The target is a bacterial endoribonuclease L-PSP family protein.

Target sequence: MLEGTIEEQTHQVMKNLHRVLGKEGIEFKNVVKATIYLTDMSHYSTVSEIYGSYFQEPYPAREAVCVKELPLGARVEISLIASK

Starting minibinder sequence: MTRVEFLAGLEYPSAAAARRVARRRAIQIVRDANEAADLPPEVSEDQYEIRIIRLASGRYTYSVVLRIP

Predicted starting complex, target first:
Amino acid sequence: MLEGTIEEQTHQVMKNLHRVLGKEGIEFKNVVKATIYLTDMSHYSTVSEIYGSYFQEPYPAREAVCVKELPLGARVEISLIASK
Amino acid sequence: MTRVEFLAGLEYPSAAAARRVARRRAIQIVRDANEAADLPPEVSEDQYEIRIIRLASGRYTYSVVLRIP
Repeated sequence: MLEGTIEEQTHQVMKNLHRVLGKEGIEFKNVVKATIYLTDMSHYSTVSEIYGSYFQEPYPAREAVCVKELPLGARVEISLIASK
Repeated sequence: MTRVEFLAGLEYPSAAAARRVARRRAIQIVRDANEAADLPPEVSEDQYEIRIIRLASGRYTYSVVLRIP
């Protein structure tokens, strides 16, 4: 369950992704595409900046989509595609 | 909900071969994800999705989608 500010929630999502990828021996540099889901575009810059702080060049392809709602009342979700 | 799609690095001669490999990998991915979240290793089918992809060559590859609440 996500709680906290949008900043805290975004960091929480990224840290969870890092743990999951790490168990598979995959690093953020192995990510080829990311999709950021938001329920409020006013959060776009903040979420995008935090997301970007976890990556270094070369960056994965990225898209952001604003949706009416996310499951369980979430305000941000991030999906990744990774290849090793 | 967090989704991670893991692409295969190999190609297979049939859809059945690709699915067999993908299922084994999907189960391990879910177990690893549960461990990372301090959850029991029990795997349920709603935690993952397997996609089988036929390539132009006639060979097959797959991806595994991990679903995290």

The structures and effects on binding described here all come from computation, not experiment.

## Gln28 to Arg

Gln28, in the binder's first helix, only grazes target Glu24. Arginine is expected to make little difference, so the starting design stays the reference. Binder Arg28 and Arg25 both form salt bridges with Glu24, but binder Glu35 loses its bridge to target Lys23, and the gains and losses may cancel.

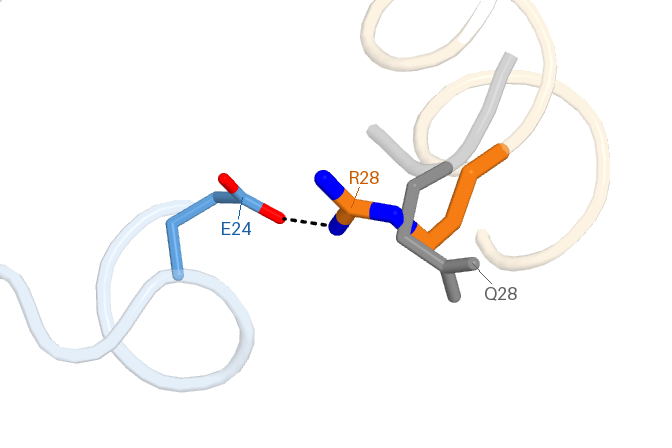
Gln28 to Arg beside target Glu24, with the old side chain in gray, the new one in orange and the target in blue. Only one of the repeated predictions is pictured each time, with dashes for its possible hydrogen bonds; the text goes by what most predictions agree on, which may be fewer bonds.

## Leu7 to Val

Leu7, in the binder's first strand, rests against target Ile81 and Ser83 and pairs its backbone with that of Ala82. The mutation is expected to hurt and is dropped. The mutant cannot be placed reliably on the target; perhaps the shorter, beta-branched valine fails to reach the surface that leucine covers.

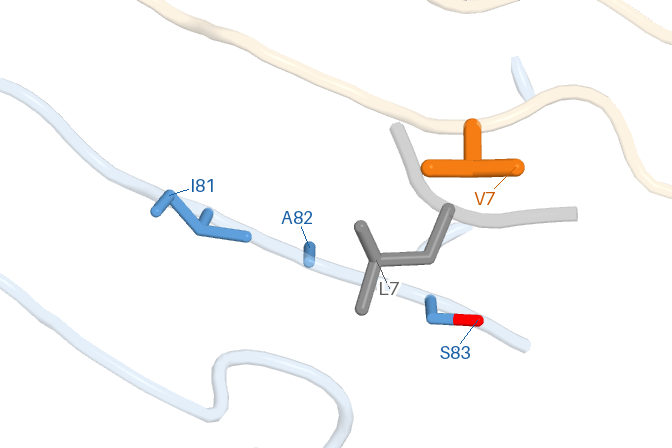
Leu7 to Val, with target Ile81, Ala82 and Ser83.

## Met1 to Lys

At the binder's N-terminus, Met1 makes only slight contact with target Glu77. Lysine is expected to hurt, and methionine stays. The modelling gives no trustworthy arrangement for this complex, so the contacts leave the loss unexplained.

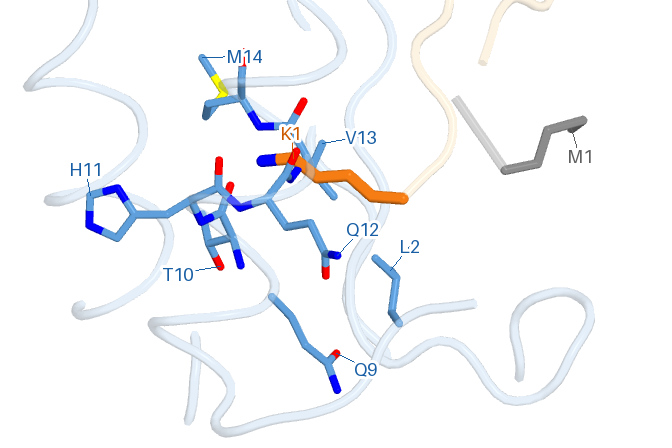
Met1 to Lys, laid onto the reference's pose, with target Leu2 and Gln9 through Met14.

## Ala37 to Leu

Ala37 sits in the binder's first helix and has no consistent contact with the target. Leucine is expected to help greatly, and this mutant becomes the reference. Leu37 lies against Asn16 and Val20 on the target helix. Binder Ala33 now also meets Val20, while binder Arg25 and Asp32 gain contacts with target Glu24. The larger hydrophobic side chain probably fills space that alanine leaves open, settling one helix against the other.

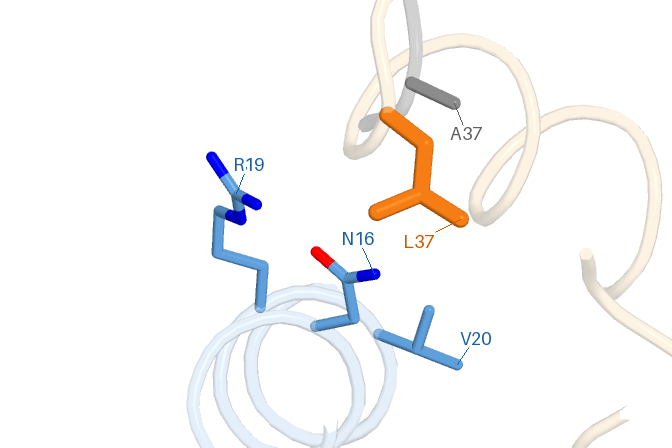
Ala37 to Leu, with target Asn16, Arg19 and Val20.

## Thr2 to Asn

Thr2, at the start of the binder's first strand, brushes target Leu17, Glu77 and Ile78. The change is expected to help, and Asn2 joins Leu37 in the reference. Asparagine contacts target Val13 and hydrogen-bonds to the backbone of Ile78. Binder Arg3 also gains a backbone hydrogen bond with Ile78, which suggests that the amide secures this end of the strand and extends its pairing with the target.

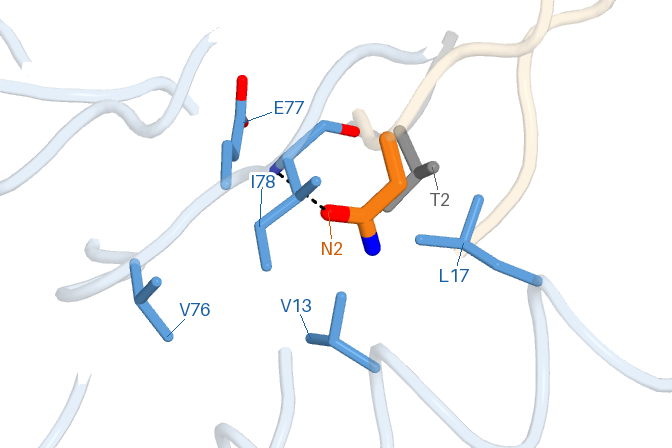
Thr2 to Asn among target Val13, Leu17, Val76, Glu77 and Ile78.

## Glu5 to Val

Midway along the binder's first strand, Glu5 makes backbone hydrogen bonds with target Leu80 and Ala82 and leans on Ile81. Valine is expected to hurt and is not kept. It makes the same contacts and generally suits a strand, so the cause is not evident.

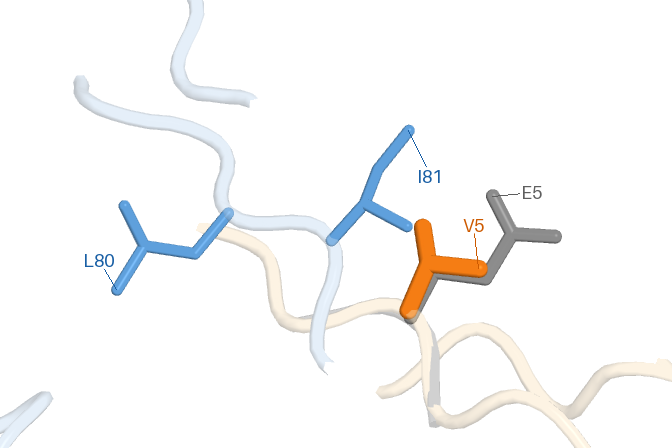
Glu5 to Val, with target Leu80 and Ile81.

## Arg3 to Glu

Binder Arg3 pairs through its backbone with target Ile78 and Leu80 and lies against Ser79. Reversing the charge leaves predicted binding about level, and the reference stands. Glu3 keeps those contacts and adds a hydrogen bond to Ser79, while binder Pro69 loses one to target Asn16. Charge seems to matter little at this strand position.

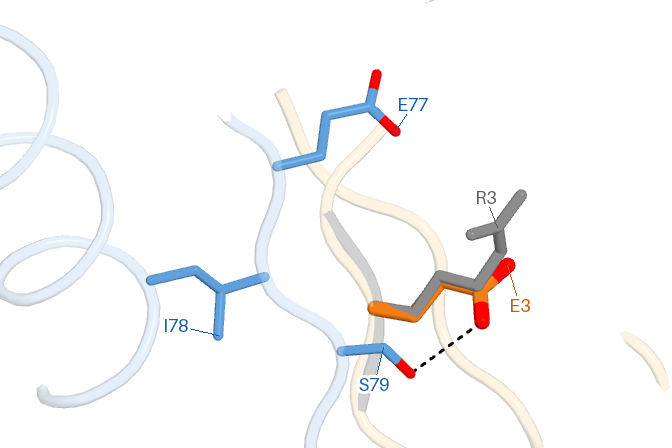
Arg3 to Glu alongside target Glu77, Ile78 and Ser79.

## Glu5 to Met

Methionine replaces binder Glu5, which touches target Ile81 between its backbone bonds to Leu80 and Ala82. This is expected to hurt, so glutamate stays. Met5 preserves those interactions, which therefore do not explain the result; the missing carboxylate may matter.

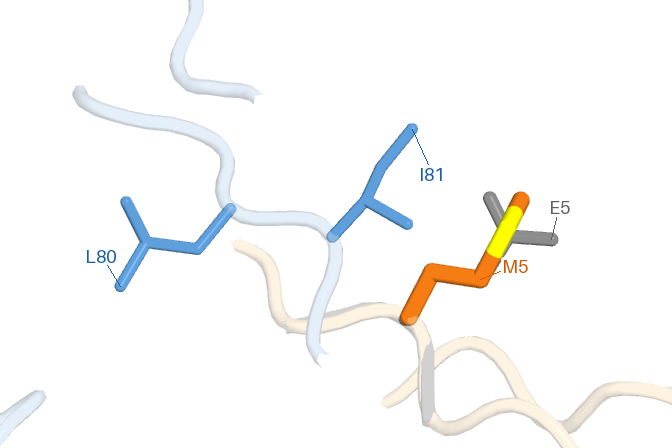
Glu5 to Met next to target Leu80 and Ile81.

## Ala33 to Leu

In the reference, Ala33 of the binder's first helix sits against target Val20. Leucine here is expected to hurt badly and is rejected. Despite its size, it only skims Val20. Binder Leu37 loses contact with target Arg19, and binder Ile68 with target Asn16 and Leu17. There is probably room for only a small side chain, with extra bulk pushing the neighbouring contacts apart.

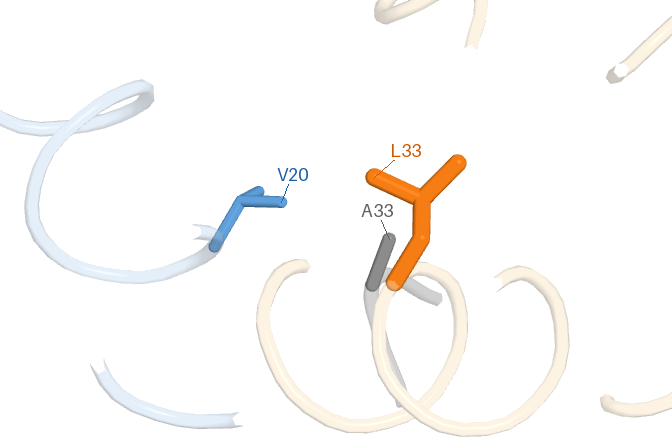
Ala33 to Leu, with target Val20.

## Val4 to Ser

Val4, in the binder's first strand, lightly touches target Leu17, Leu21 and Leu80. Serine is expected to hurt severely, and valine is retained. No dependable binding mode emerges for the mutant. A plausible reason is that a small polar side chain is poorly suited to a spot among leucines, and serine also favors strands less than valine does.

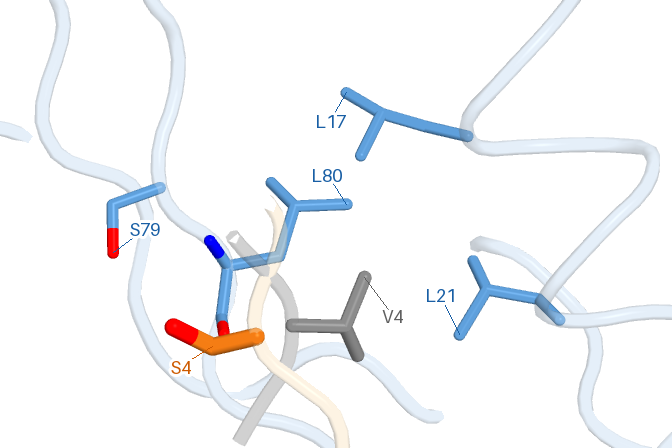
Val4 to Ser, laid onto the reference's pose, with target Leu17, Leu21, Ser79 and Leu80.

## Glu5 to Lys

This mutation reverses the charge of binder Glu5, the strand residue opposite target Leu80, Ile81 and Ala82. It is expected to hurt and is set aside. Lys5 holds the backbone bonds and the Ile81 contact, but binder Leu7 comes away from target Ser83. Taken with valine and methionine, the result suggests a preference for negative charge, although Glu5 shows no salt bridge to the target.

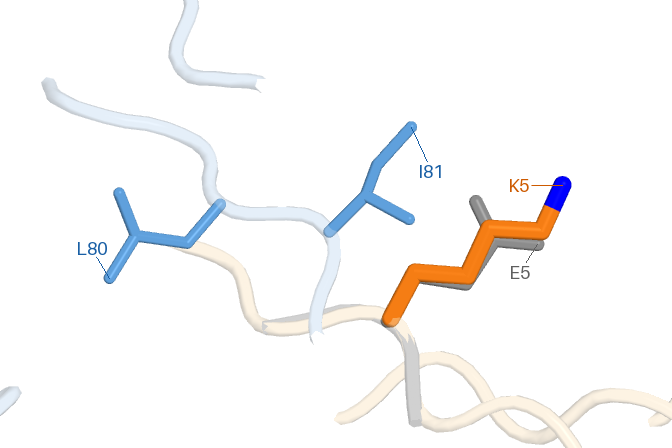
Glu5 to Lys, with target Leu80 and Ile81.

## Arg3 to Gly

Glycine removes the side chain of binder Arg3, a residue that contacts target Ser79 and pairs with Ile78 and Leu80. No real change in binding is expected, and the reference keeps arginine. The Ser79 contact goes, but the backbone bonds survive and binder Val4 settles against target Leu21 and Leu80. Position 3 appears to contribute mainly through its backbone.

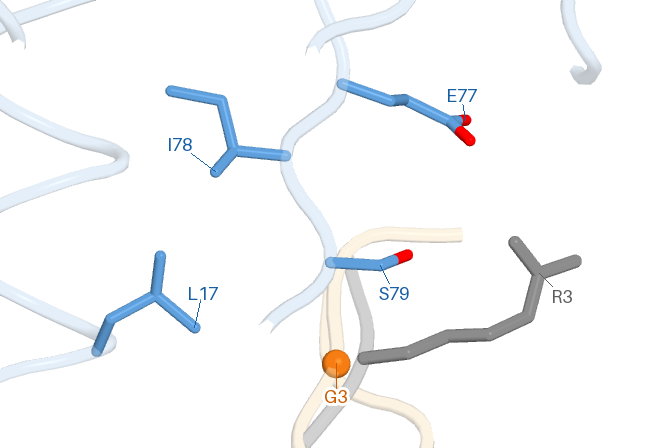
Arg3 to Gly near target Leu17, Glu77, Ile78 and Ser79.

## Pro69 to Asn

The binder's C-terminal Pro69 hydrogen-bonds through its backbone to target Asn16. Asparagine is predicted to be neutral and is not adopted. It makes the same bond, which presumably does not depend on the proline ring.

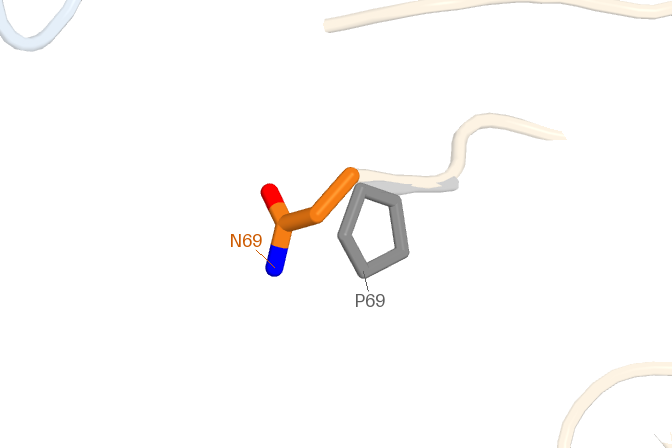
Pro69 to Asn, with no target residue near enough to be drawn.

## Asp32 to His

Asp32, in the binder's first helix, touches target Lys23 and Glu24, bringing its negative charge close to the glutamate's. Histidine is expected neither to help nor to hurt, leaving the reference as it is. His32 stays against Lys23 and hydrogen-bonds to Glu24. Since relieving the like-charge pairing brings no clear gain, that repulsion may cost little.

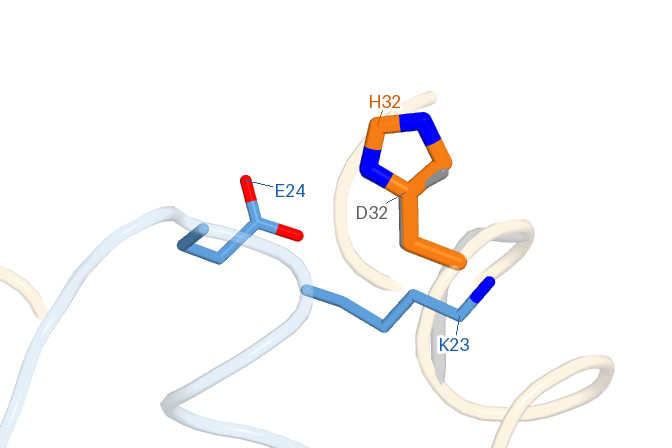
Asp32 to His, with target Lys23 and Glu24.

## Gln28 to Glu

In the current reference, binder Gln28 makes no lasting contact with the target. Predicted binding is much the same with glutamate, which is not carried forward. Glu28 just reaches target Glu24, and the position is probably too peripheral for either charge to count.

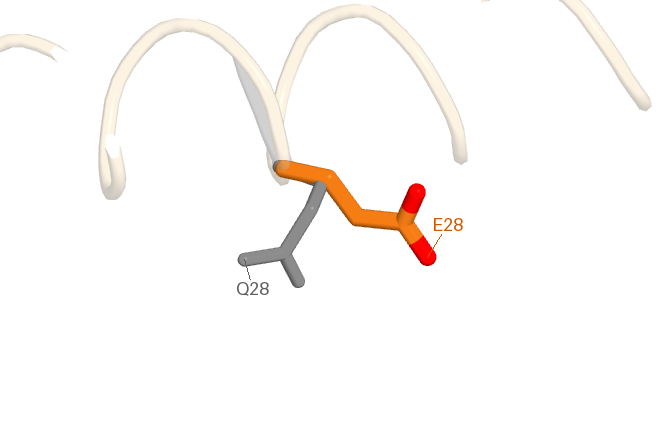
Gln28 to Glu, with no target residue within drawing range.

## Glu35 to Val

Glu35, in the binder's first helix, lies along target Lys23 and forms a salt bridge with it. The expected effect of valine is negligible, so Glu35 remains. Val35 still touches Lys23 but cannot pair with its charge. The bridge apparently adds little, as is common for ion pairs exposed to water.

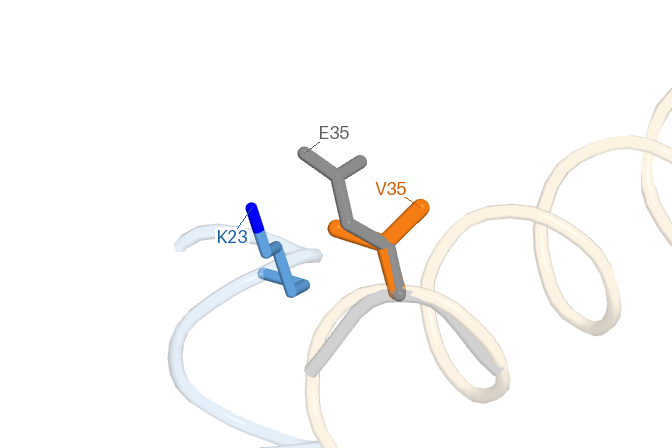
Glu35 to Val beside target Lys23.

## Leu37 to Ala

Binder Leu37, which covers target Asn16, Arg19 and Val20, returns to alanine, this time with Asn2 present. The reversal is expected to hurt greatly, and leucine stays. Ala37 has no stable hold on the target, and binder Ala33, Glu35 and Ile68 lose their packing against target Val20, Lys23 and Asn16, respectively. This supports the idea that leucine anchors the surrounding interface.

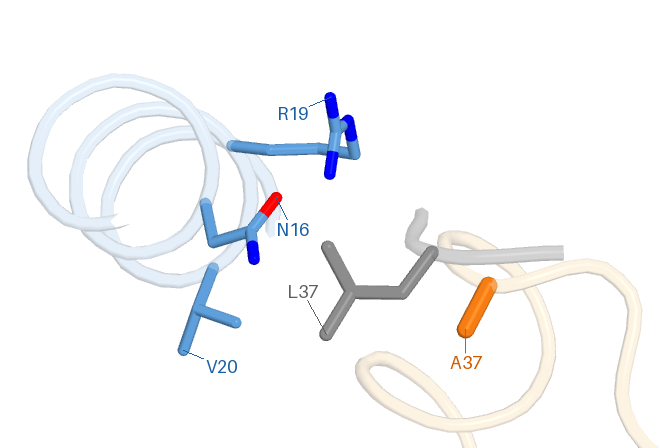
Leu37 to Ala, with target Asn16, Arg19 and Val20.

## Glu5 to Leu

Leucine takes the place of binder Glu5, with its backbone bonds to target Leu80 and Ala82 and its contact with Ile81. The mutation is expected to hurt substantially and is discarded. The binder adopts a different pose, in which Leu5 only grazes Leu80 and Ile81. Lost strand pairing at this position may explain the size of the drop, though why leucine disrupts it when valine and methionine do not is unclear.

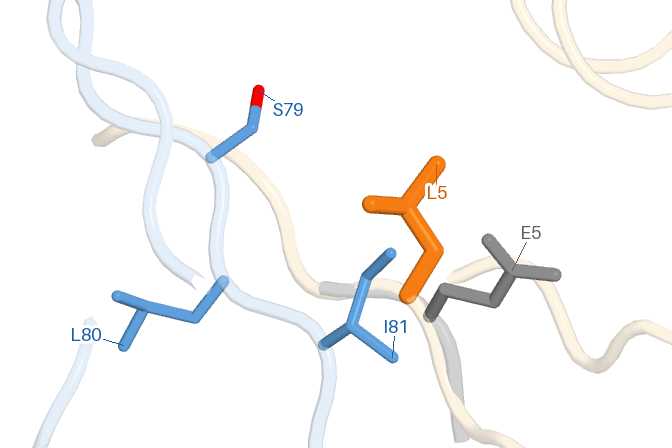
Glu5 to Leu, with target Ser79, Leu80 and Ile81.

## The best design and what the target wants

The best design carries Thr2 to Asn and Ala37 to Leu, and is predicted to bind far better than the starting design, with a confidently modelled interface.

Final sequence: MNRVEFLAGLEYPSAAAARRVARRRAIQIVRDANEALDLPPEVSEDQYEIRIIRLASGRYTYSVVLRIP

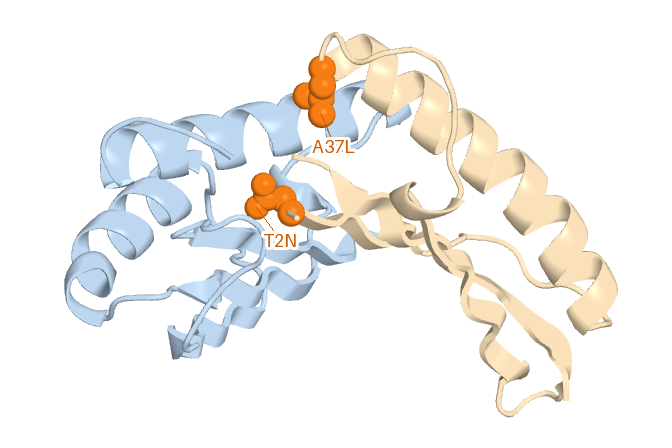
The whole final complex, with the target in pale blue, the binder in pale orange and the side chains of Asn2 and Leu37 as orange spheres.

The predictions favor a binder strand that pairs with the target backbone from Ile78 to Ala82. Along that binder strand they prefer asparagine at position 2 for its hydrogen bond, hydrophobic valine at 4, glutamate at 5 and leucine at 7. On the binder helix, they favor a large hydrophobic residue, leucine, at 37 against target Asn16, Arg19 and Val20, together with a small one, alanine, at 33.

The binder changes to avoid, by these predictions, are added bulk at 33, alanine at 37, serine at 4, valine at 7, lysine at 1, and hydrophobic or positive replacements for Glu5. Binder positions 3, 28, 32, 35 and 69 tolerate the substitutions tried. Adjusting charge pairs around target Lys23 and Glu24 does little for computed binding, which appears to rest on strand pairing and well-fitted hydrophobic side chains.